The starting design was a 65-residue minibinder against a Fis family transcriptional regulator from Caballeronia, with two helices and an extended N-terminal loop meeting the target. All structures and changes in binding described here came from computation, not experiment.

Target sequence: MSKTDTHASNGGAAKRPQLKRSDLLPMPAATFRAASLRNHLALVALRQGFGNAEIAGDLLKAAYLTYYICGIDADEGSLETCVAAELTIKASVAHAKMAGEWTLKSDHAHYVEKMLCQHDAQLTTLGFRTIDAAARRLSQVLEDGGMPNLASKYMRVLKQRCESPTHLVPA

Starting design: EFFLYFLSPFTEKEVKKQMKRFLKNSPNPRKAKKEFMRAYKRLQKRFDLDLSTDDVEDLFEEILD

Predicted complex (target, then binder):
Amino acid sequence: MSKTDTHASNGGAAKRPQLKRSDLLPMPAATFRAASLRNHLALVALRQGFGNAEIAGDLLKAAYLTYYICGIDADEGSLETCVAAELTIKASVAHAKMAGEWTLKSDHAHYVEKMLCQHDAQLTTLGFRTIDAAARRLSQVLEDGGMPNLASKYMRVLKQRCESPTHLVPA
Amino acid sequence: EFFLYFLSPFTEKEVKKQMKRFLKNSPNPRKAKKEFMRAYKRLQKRFDLDLSTDDVEDLFEEILD
């Protein structure tokens, strides 16, 4: 008889992620409605020529978050929309720095709107844990002083799908 | 912080904040109101927002005064 037996499986029953009911449900409607209004108004302001750096930054963050929520396994159309939105918003910022005018290239504005509609669908249908995980990952990138570059990230996705289509996707 | 994105509930106070932000660089407040109301009506159809279009219009007029 051994009370010092180490067969206790505490290390083997290692920490598992706990799934709470709130983590599986979408965020409260009041929260996503406020976020959606803010994002769509930012696009309207930019299209109407009275945007600013804060507004453009908010749209970039929405594009980044939308891409991160999609994840590496999303269809190419969804990822490409986020990339096109990023490029469109960055072109507006570059123009504002050069010319002092906040405009959105009119023939590309639909990419930003499509990205926002995609984001709305994510916020209304996905569990909070999925959205929060993407938001935390994005926050870490931003705190490290970087800006995401969705075009570069997407090019890596395309290369990986061509070279190793199935078994190398990290979880 | 980016997490605060999820902590701003839809209230009259939040809508007024967004109206003021929307007006910040606007050269024409009446055009800005029109565009704000157009966007709000589109979102109202998608989300059934808690504030009526009439209430939001009244809030916007209050800010323009």

The binder lay along the target helix that carries A34, L37 and L41. Binder F10 rested near the start of that helix, Q18 hydrogen-bonded to its backbone, and F22 covered a hydrophobic patch of target L41, V44, A45 and F50. Binder R21, R46 and D50 formed salt bridges with target D58, D120 and R33, respectively, while the N-terminal aromatics reached a more distant surface. Each candidate was built on the working design, the best so far, and compared with it. Substitutions always refer to the binder.

F2D+F22P ranked far worse. F2 had packed against target K61, L65 and L138, and F22 against the hydrophobic patch, but the candidate could not be placed on the target with confidence. Proline probably disrupted the first helix as well as removing a large ring, although the new charge at position 2 may have contributed.

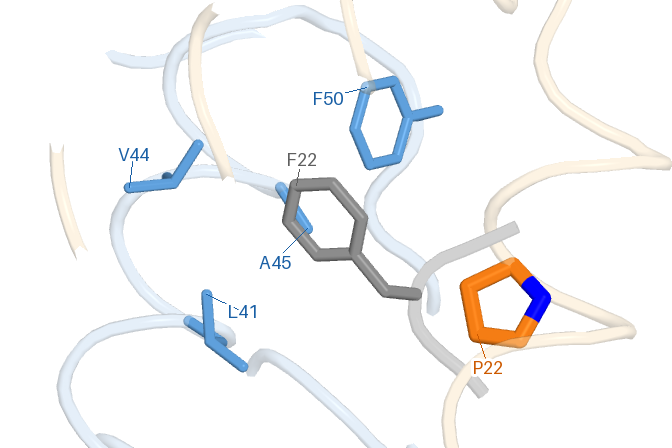
F22P beside target L41, V44, A45 and F50, with the old side chain in gray, the new one in orange and target residues in blue. Dashes in these pictures mark polar contacts in a single prediction; the text counts only contacts that most of the models share.

With F2K+L43T, predicted affinity decreased. K2 gave up the phenylalanine's packing and only grazed target E143. L43 had lain against target L37 and H40, whereas the shorter threonine reached just L37. New salt bridges elsewhere apparently did not make up for the lost nonpolar contact.

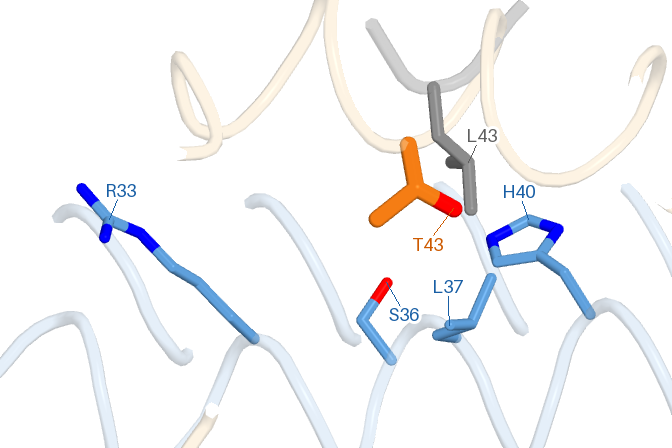
L43T with target R33, S36, L37 and H40.

F22Y+A39S was expected to hurt. Tyrosine covered the same patch as phenylalanine, and S39, like the alanine, made only glancing contact. The pose shifted, however, and binder F10 lost its backbone hydrogen bond to target A30. Adding hydroxyls beside a nonpolar surface may have been costly, though neither was tried alone.

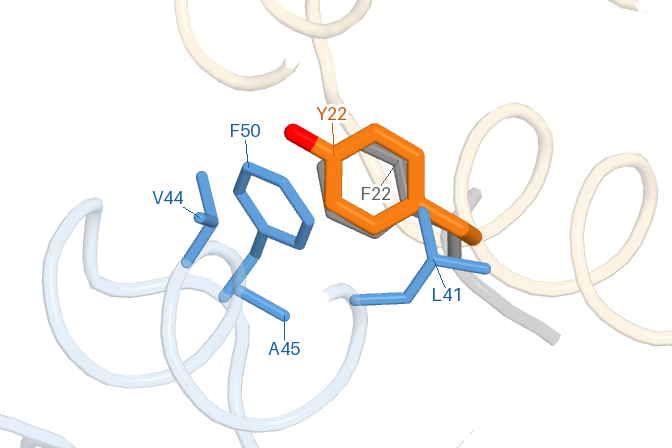
F22Y against target L41, V44, A45 and F50.

The modelled interaction got much weaker with P9Y+F36V, which left no reliable pose. P9 had only brushed target A30 and A34, while F36 had packed on target L41. Valine is smaller and less suited to a helix, and replacing proline frees the loop, so either substitution could have unsettled the binder.

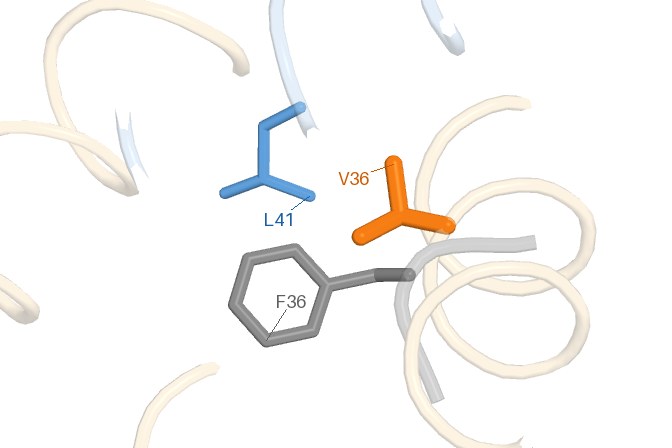
F36V next to target L41.

S8Q+F47Y ranked better and became the working design. S8 had hardly reached the target, but the longer glutamine hydrogen-bonded to target R38. F47 had packed on target F32, S36 and D120; tyrosine stayed against D120 and added a hydrogen bond to it, while binder R46 lost its salt bridge there. Both new side chains found polar partners, so either could account for the gain.

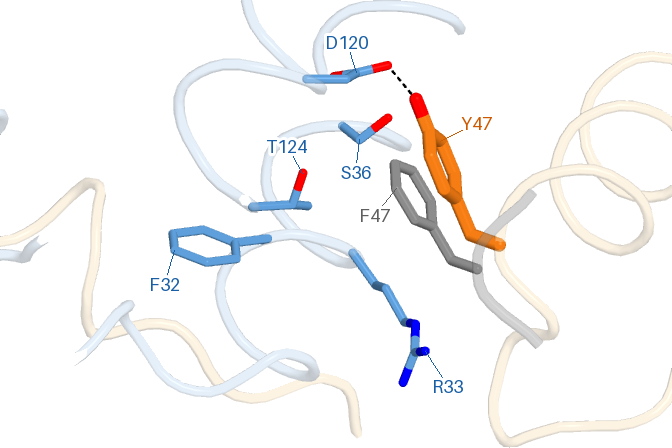
F47Y among target F32, R33, S36, D120 and T124.

F2W+F10I was predicted to be deleterious. F2 by then packed only on target A135, and tryptophan extended this to L65, L138 and S139, with hydrogen bonds as well. However, I10 lost the contact F10 had made with target L37, and binder Q18 lost its hydrogen bonds to the target backbone. This suggests that extra contact at the edge could not offset a disturbance along the central helix.

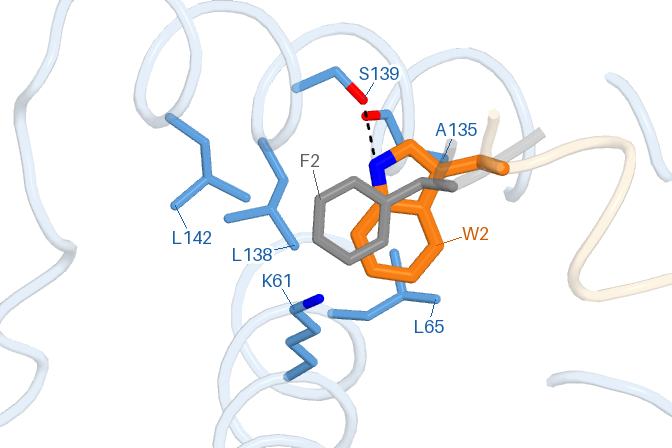
F2W with target K61, L65, A135, L138, S139 and L142.

Predicted affinity fell with R21N+D48E. R21 had bridged to target D58 and packed on target R38 despite their like charges, whereas the short asparagine held no lasting contact. E48, like the aspartate, only skimmed target R33. The loss at position 21 was the more visible change, but its effect was not isolated.

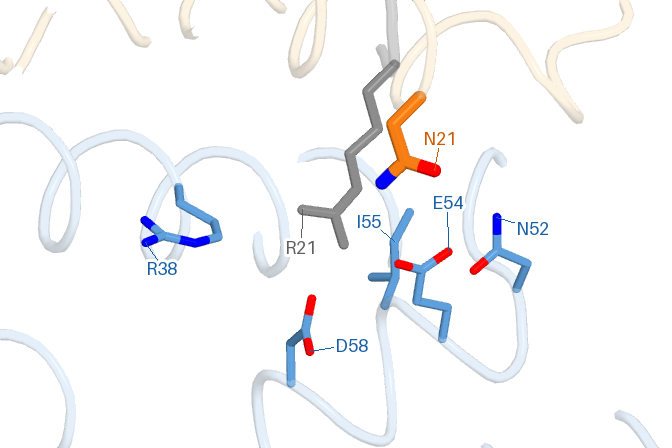
R21N near target R38, N52, E54, I55 and D58.

F2H+D50N was predicted to be neutral and was not kept. Histidine gave up the packing on target A135, and N50 replaced the salt bridge to target R33 with a hydrogen bond. The backbone of binder D48 also gained a hydrogen bond to R33, so neutral acceptors seemed able to satisfy that arginine.

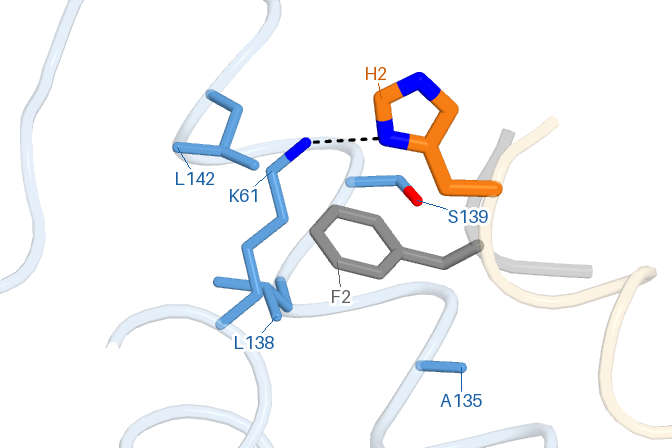
F2H with target K61, A135, L138, S139 and L142.

E35S+A39V ranked about the same, leaving the working design in place. Serine hydrogen-bonded to target Q48, on which the glutamate had packed, and valine turned the alanine's marginal contact with target L41 into packing. A modestly larger nonpolar side chain evidently fitted at position 39, without a net gain for the pair.

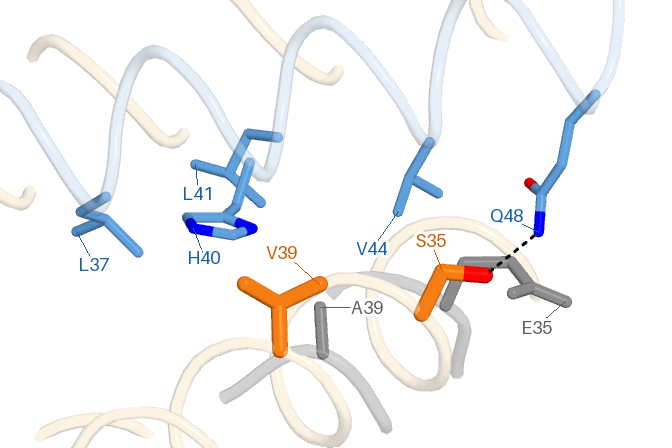
A39V and E35S with target L37, H40, L41, V44 and Q48.

For F2R+L49Q, predicted affinity decreased sharply. R2 left target A135 and only grazed S139, while Q49 packed on target R33 as leucine had. These local changes hardly explain so large a drop. Elsewhere, though, binder F10 came off target L37 and Q18 again lost its hydrogen bonds to the target backbone.

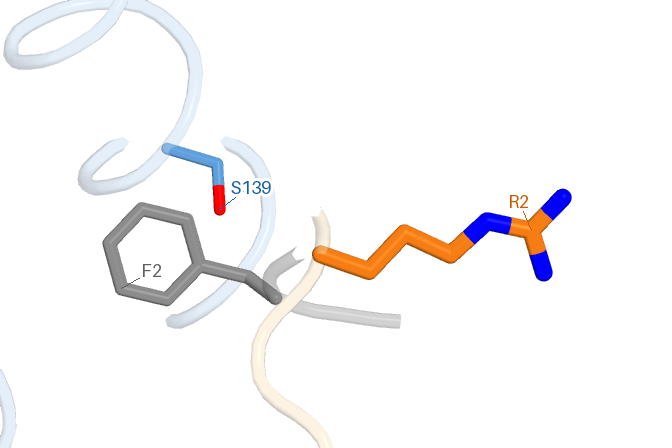
F2R near target S139, with the old binder laid onto the new pose.

F10L+D48G was predicted to be beneficial, and both substitutions were carried forward. Leucine kept the packing on target R33, A34 and L37, the last of which isoleucine had missed, and its backbone hydrogen-bonded to target A30. D48 had scarcely met target R33, whereas the backbone of G48 hydrogen-bonded to it, perhaps helped by glycine's freedom in a loop. Binder Y5 lost its hydrogen bonds to target N39 and H119, which suggests they were dispensable.

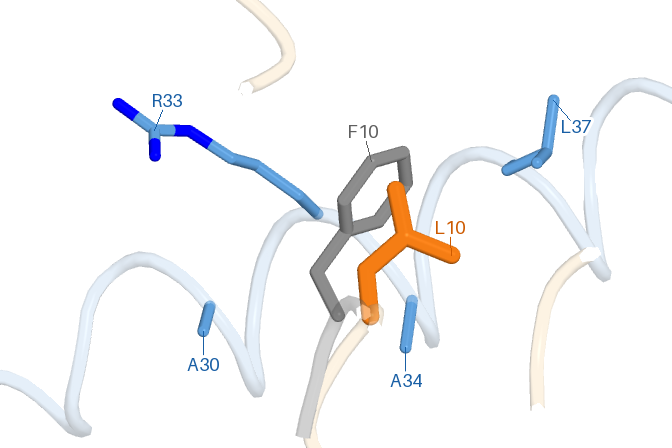
F10L against target A30, R33, A34 and L37.

R21F+A39P weakened the modelled interaction. Phenylalanine traded the arginine's salt bridges, now to both target E54 and D58, for packing on target F50 and I55. P39 packed on target V44, which alanine had only brushed, but proline probably strained the second helix. Binder Q18 also lost its hydrogen bond to target A34.

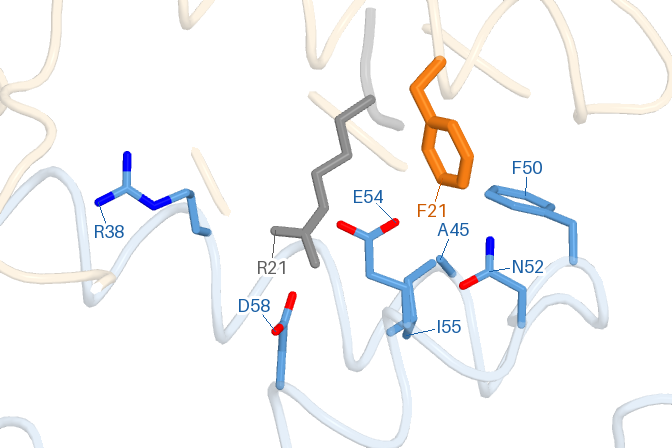
R21F with target R38, A45, F50, N52, E54, I55 and D58.

Predicted affinity was essentially unchanged by R21Q+N25Y, and the working design stayed. Q21 lost the salt bridges and made only faint contact with target E54. Y25 packed on target N52, in a loop that N25 had been touching lightly, and binder F6 gained packing elsewhere. Those gains may have compensated, or the salt bridges may have been worth little; either way, R21 was not indispensable.

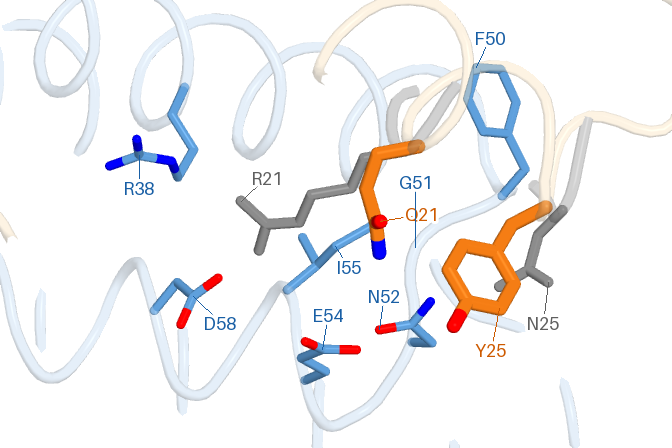
N25Y and R21Q with target R38, F50, G51, N52, E54, I55 and D58.

Q18K+A39E was expected to hurt badly. Q18 had hydrogen-bonded to the backbone of target A34 and R38 and packed on L37 and R38, but lysine barely reached R38 and L41. E39 replaced a small nonpolar side chain with a negative charge close to target E113. The pose shifted, plausibly because a lost anchor and a new repulsion acted together.

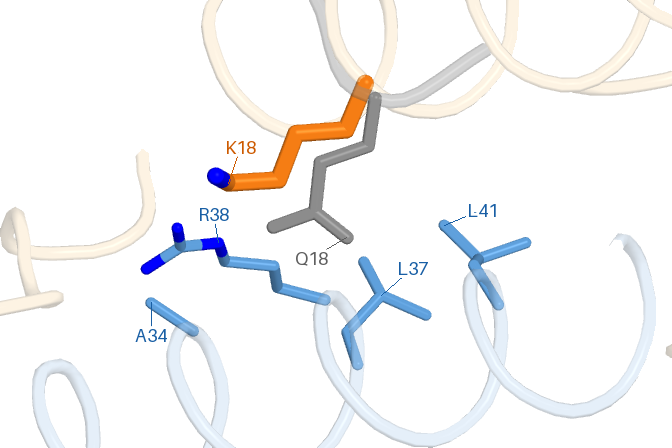
Q18K beside target A34, L37, R38 and L41.

The modelled interaction got stronger with E35L+L49A, which became the working design. E35 had packed on target Q48 alone, while leucine also reached target V44, extending the binder's cover of the hydrophobic patch. A49 gave up most of the leucine's contact with target R33, and binder L43 now packed there. Binder K31 also regained a hydrogen bond to target Q48. The nonpolar fit at position 35 is a plausible cause, though it was not tested alone.

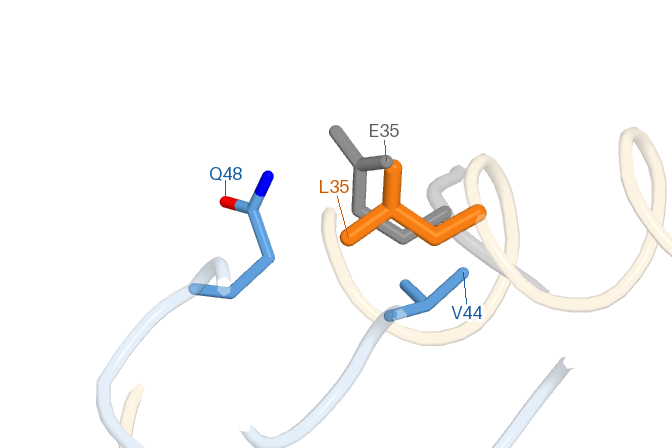
E35L against target V44 and Q48.

F3L+K45E made no real difference to the ranking and was set aside. Neither original residue had a steady contact in the working design. L3 only brushed target A135 and E45 stayed clear of the target, consistent with both positions lying outside the main interface.

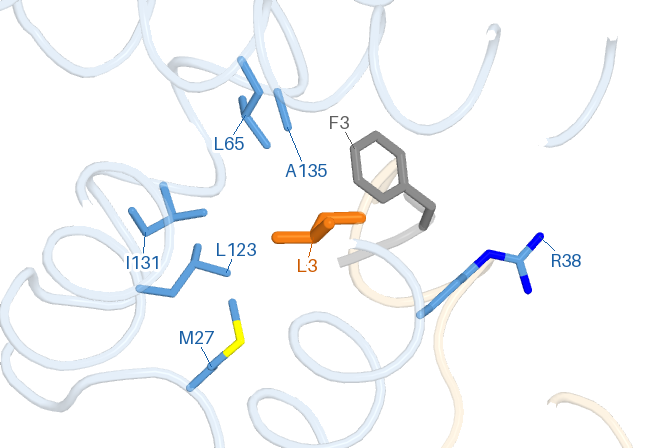
F3L with target M27, R38, L65, L123, I131 and A135.

Q18K+L43I ranked worse. This time lysine packed on target A34, L37 and R38, but it again lacked the glutamine's hydrogen bonds to the backbone. I43 kept the leucine's contact with target R33 and added S36 and L37. Packing apparently could not stand in for the amide at position 18, although a β-branched residue in the second helix may have carried its own cost.

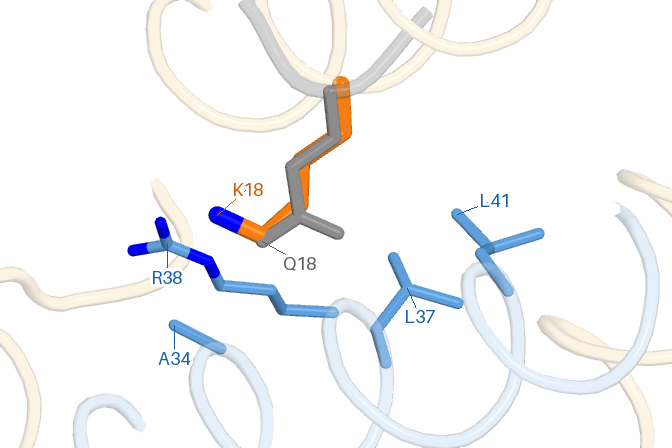
Q18K with target A34, L37, R38 and L41.

K31E+G48D was predicted to be deleterious. E31 lost the lysine's hydrogen bond to target Q48. D48 kept the backbone hydrogen bond to target R33, so that bond did not require glycine. Binder P9 and L10 also lost their contacts with target A30, and the cost could not be assigned to one substitution.

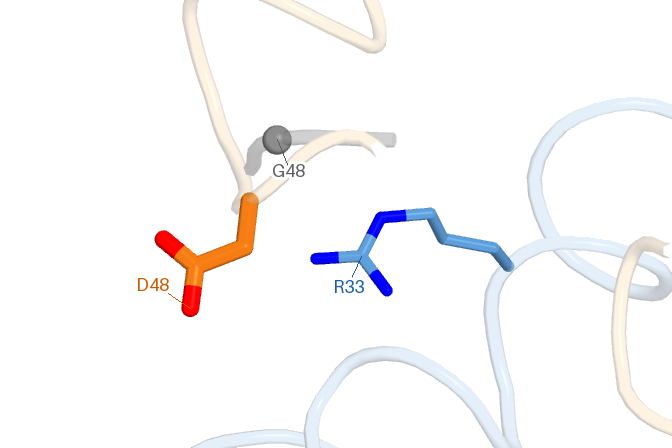
G48D next to target R33.

The best design overall carried S8Q+F10L+E35L+F47Y+D48G+L49A. It ranked far better than the starting design, and its interface was predicted with confidence.

Final design: EFFLYFLQPLTEKEVKKQMKRFLKNSPNPRKAKKLFMRAYKRLQKRYGADLSTDDVEDLFEEILD

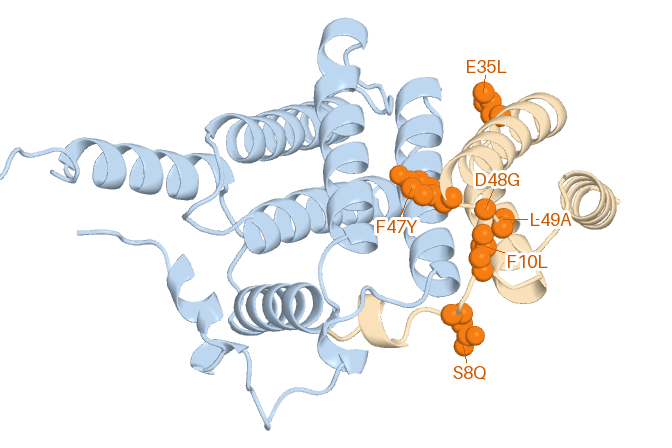
The final complex, with the target in pale blue, the binder in pale orange and side chains that differ from the start as orange spheres.

For this target, the predictions favored a binder seated closely along the helix from A30 to Q48. That meant leucine at binder position 10, reaching target L37, and glutamine at 18, whose hydrogen bonds to the target backbone were lost in several poorly ranked candidates. The patch around target L41, V44 and F50 suited nonpolar side chains: F22, L35, F36 and alanine or valine at 39. At the polar edges, the favored arrangement put binder K31 by target Q48, Y47 against target D120, and the G48 backbone and an aspartate or asparagine at 50 by target R33. Binder R21 paired with target D58, though glutamine was tolerated alongside Y25.

Since substitutions came in pairs, what to avoid is an inference. The predictions disfavored proline within the helices, lysine at 18, an acid at 39 near target E113, hydroxyls or smaller side chains against the hydrophobic patch, and β-branched residues at 10 or 43. Charged residues at position 2 appeared only in candidates that ranked lower, and the N-terminal aromatics held no steady contact in the final interface.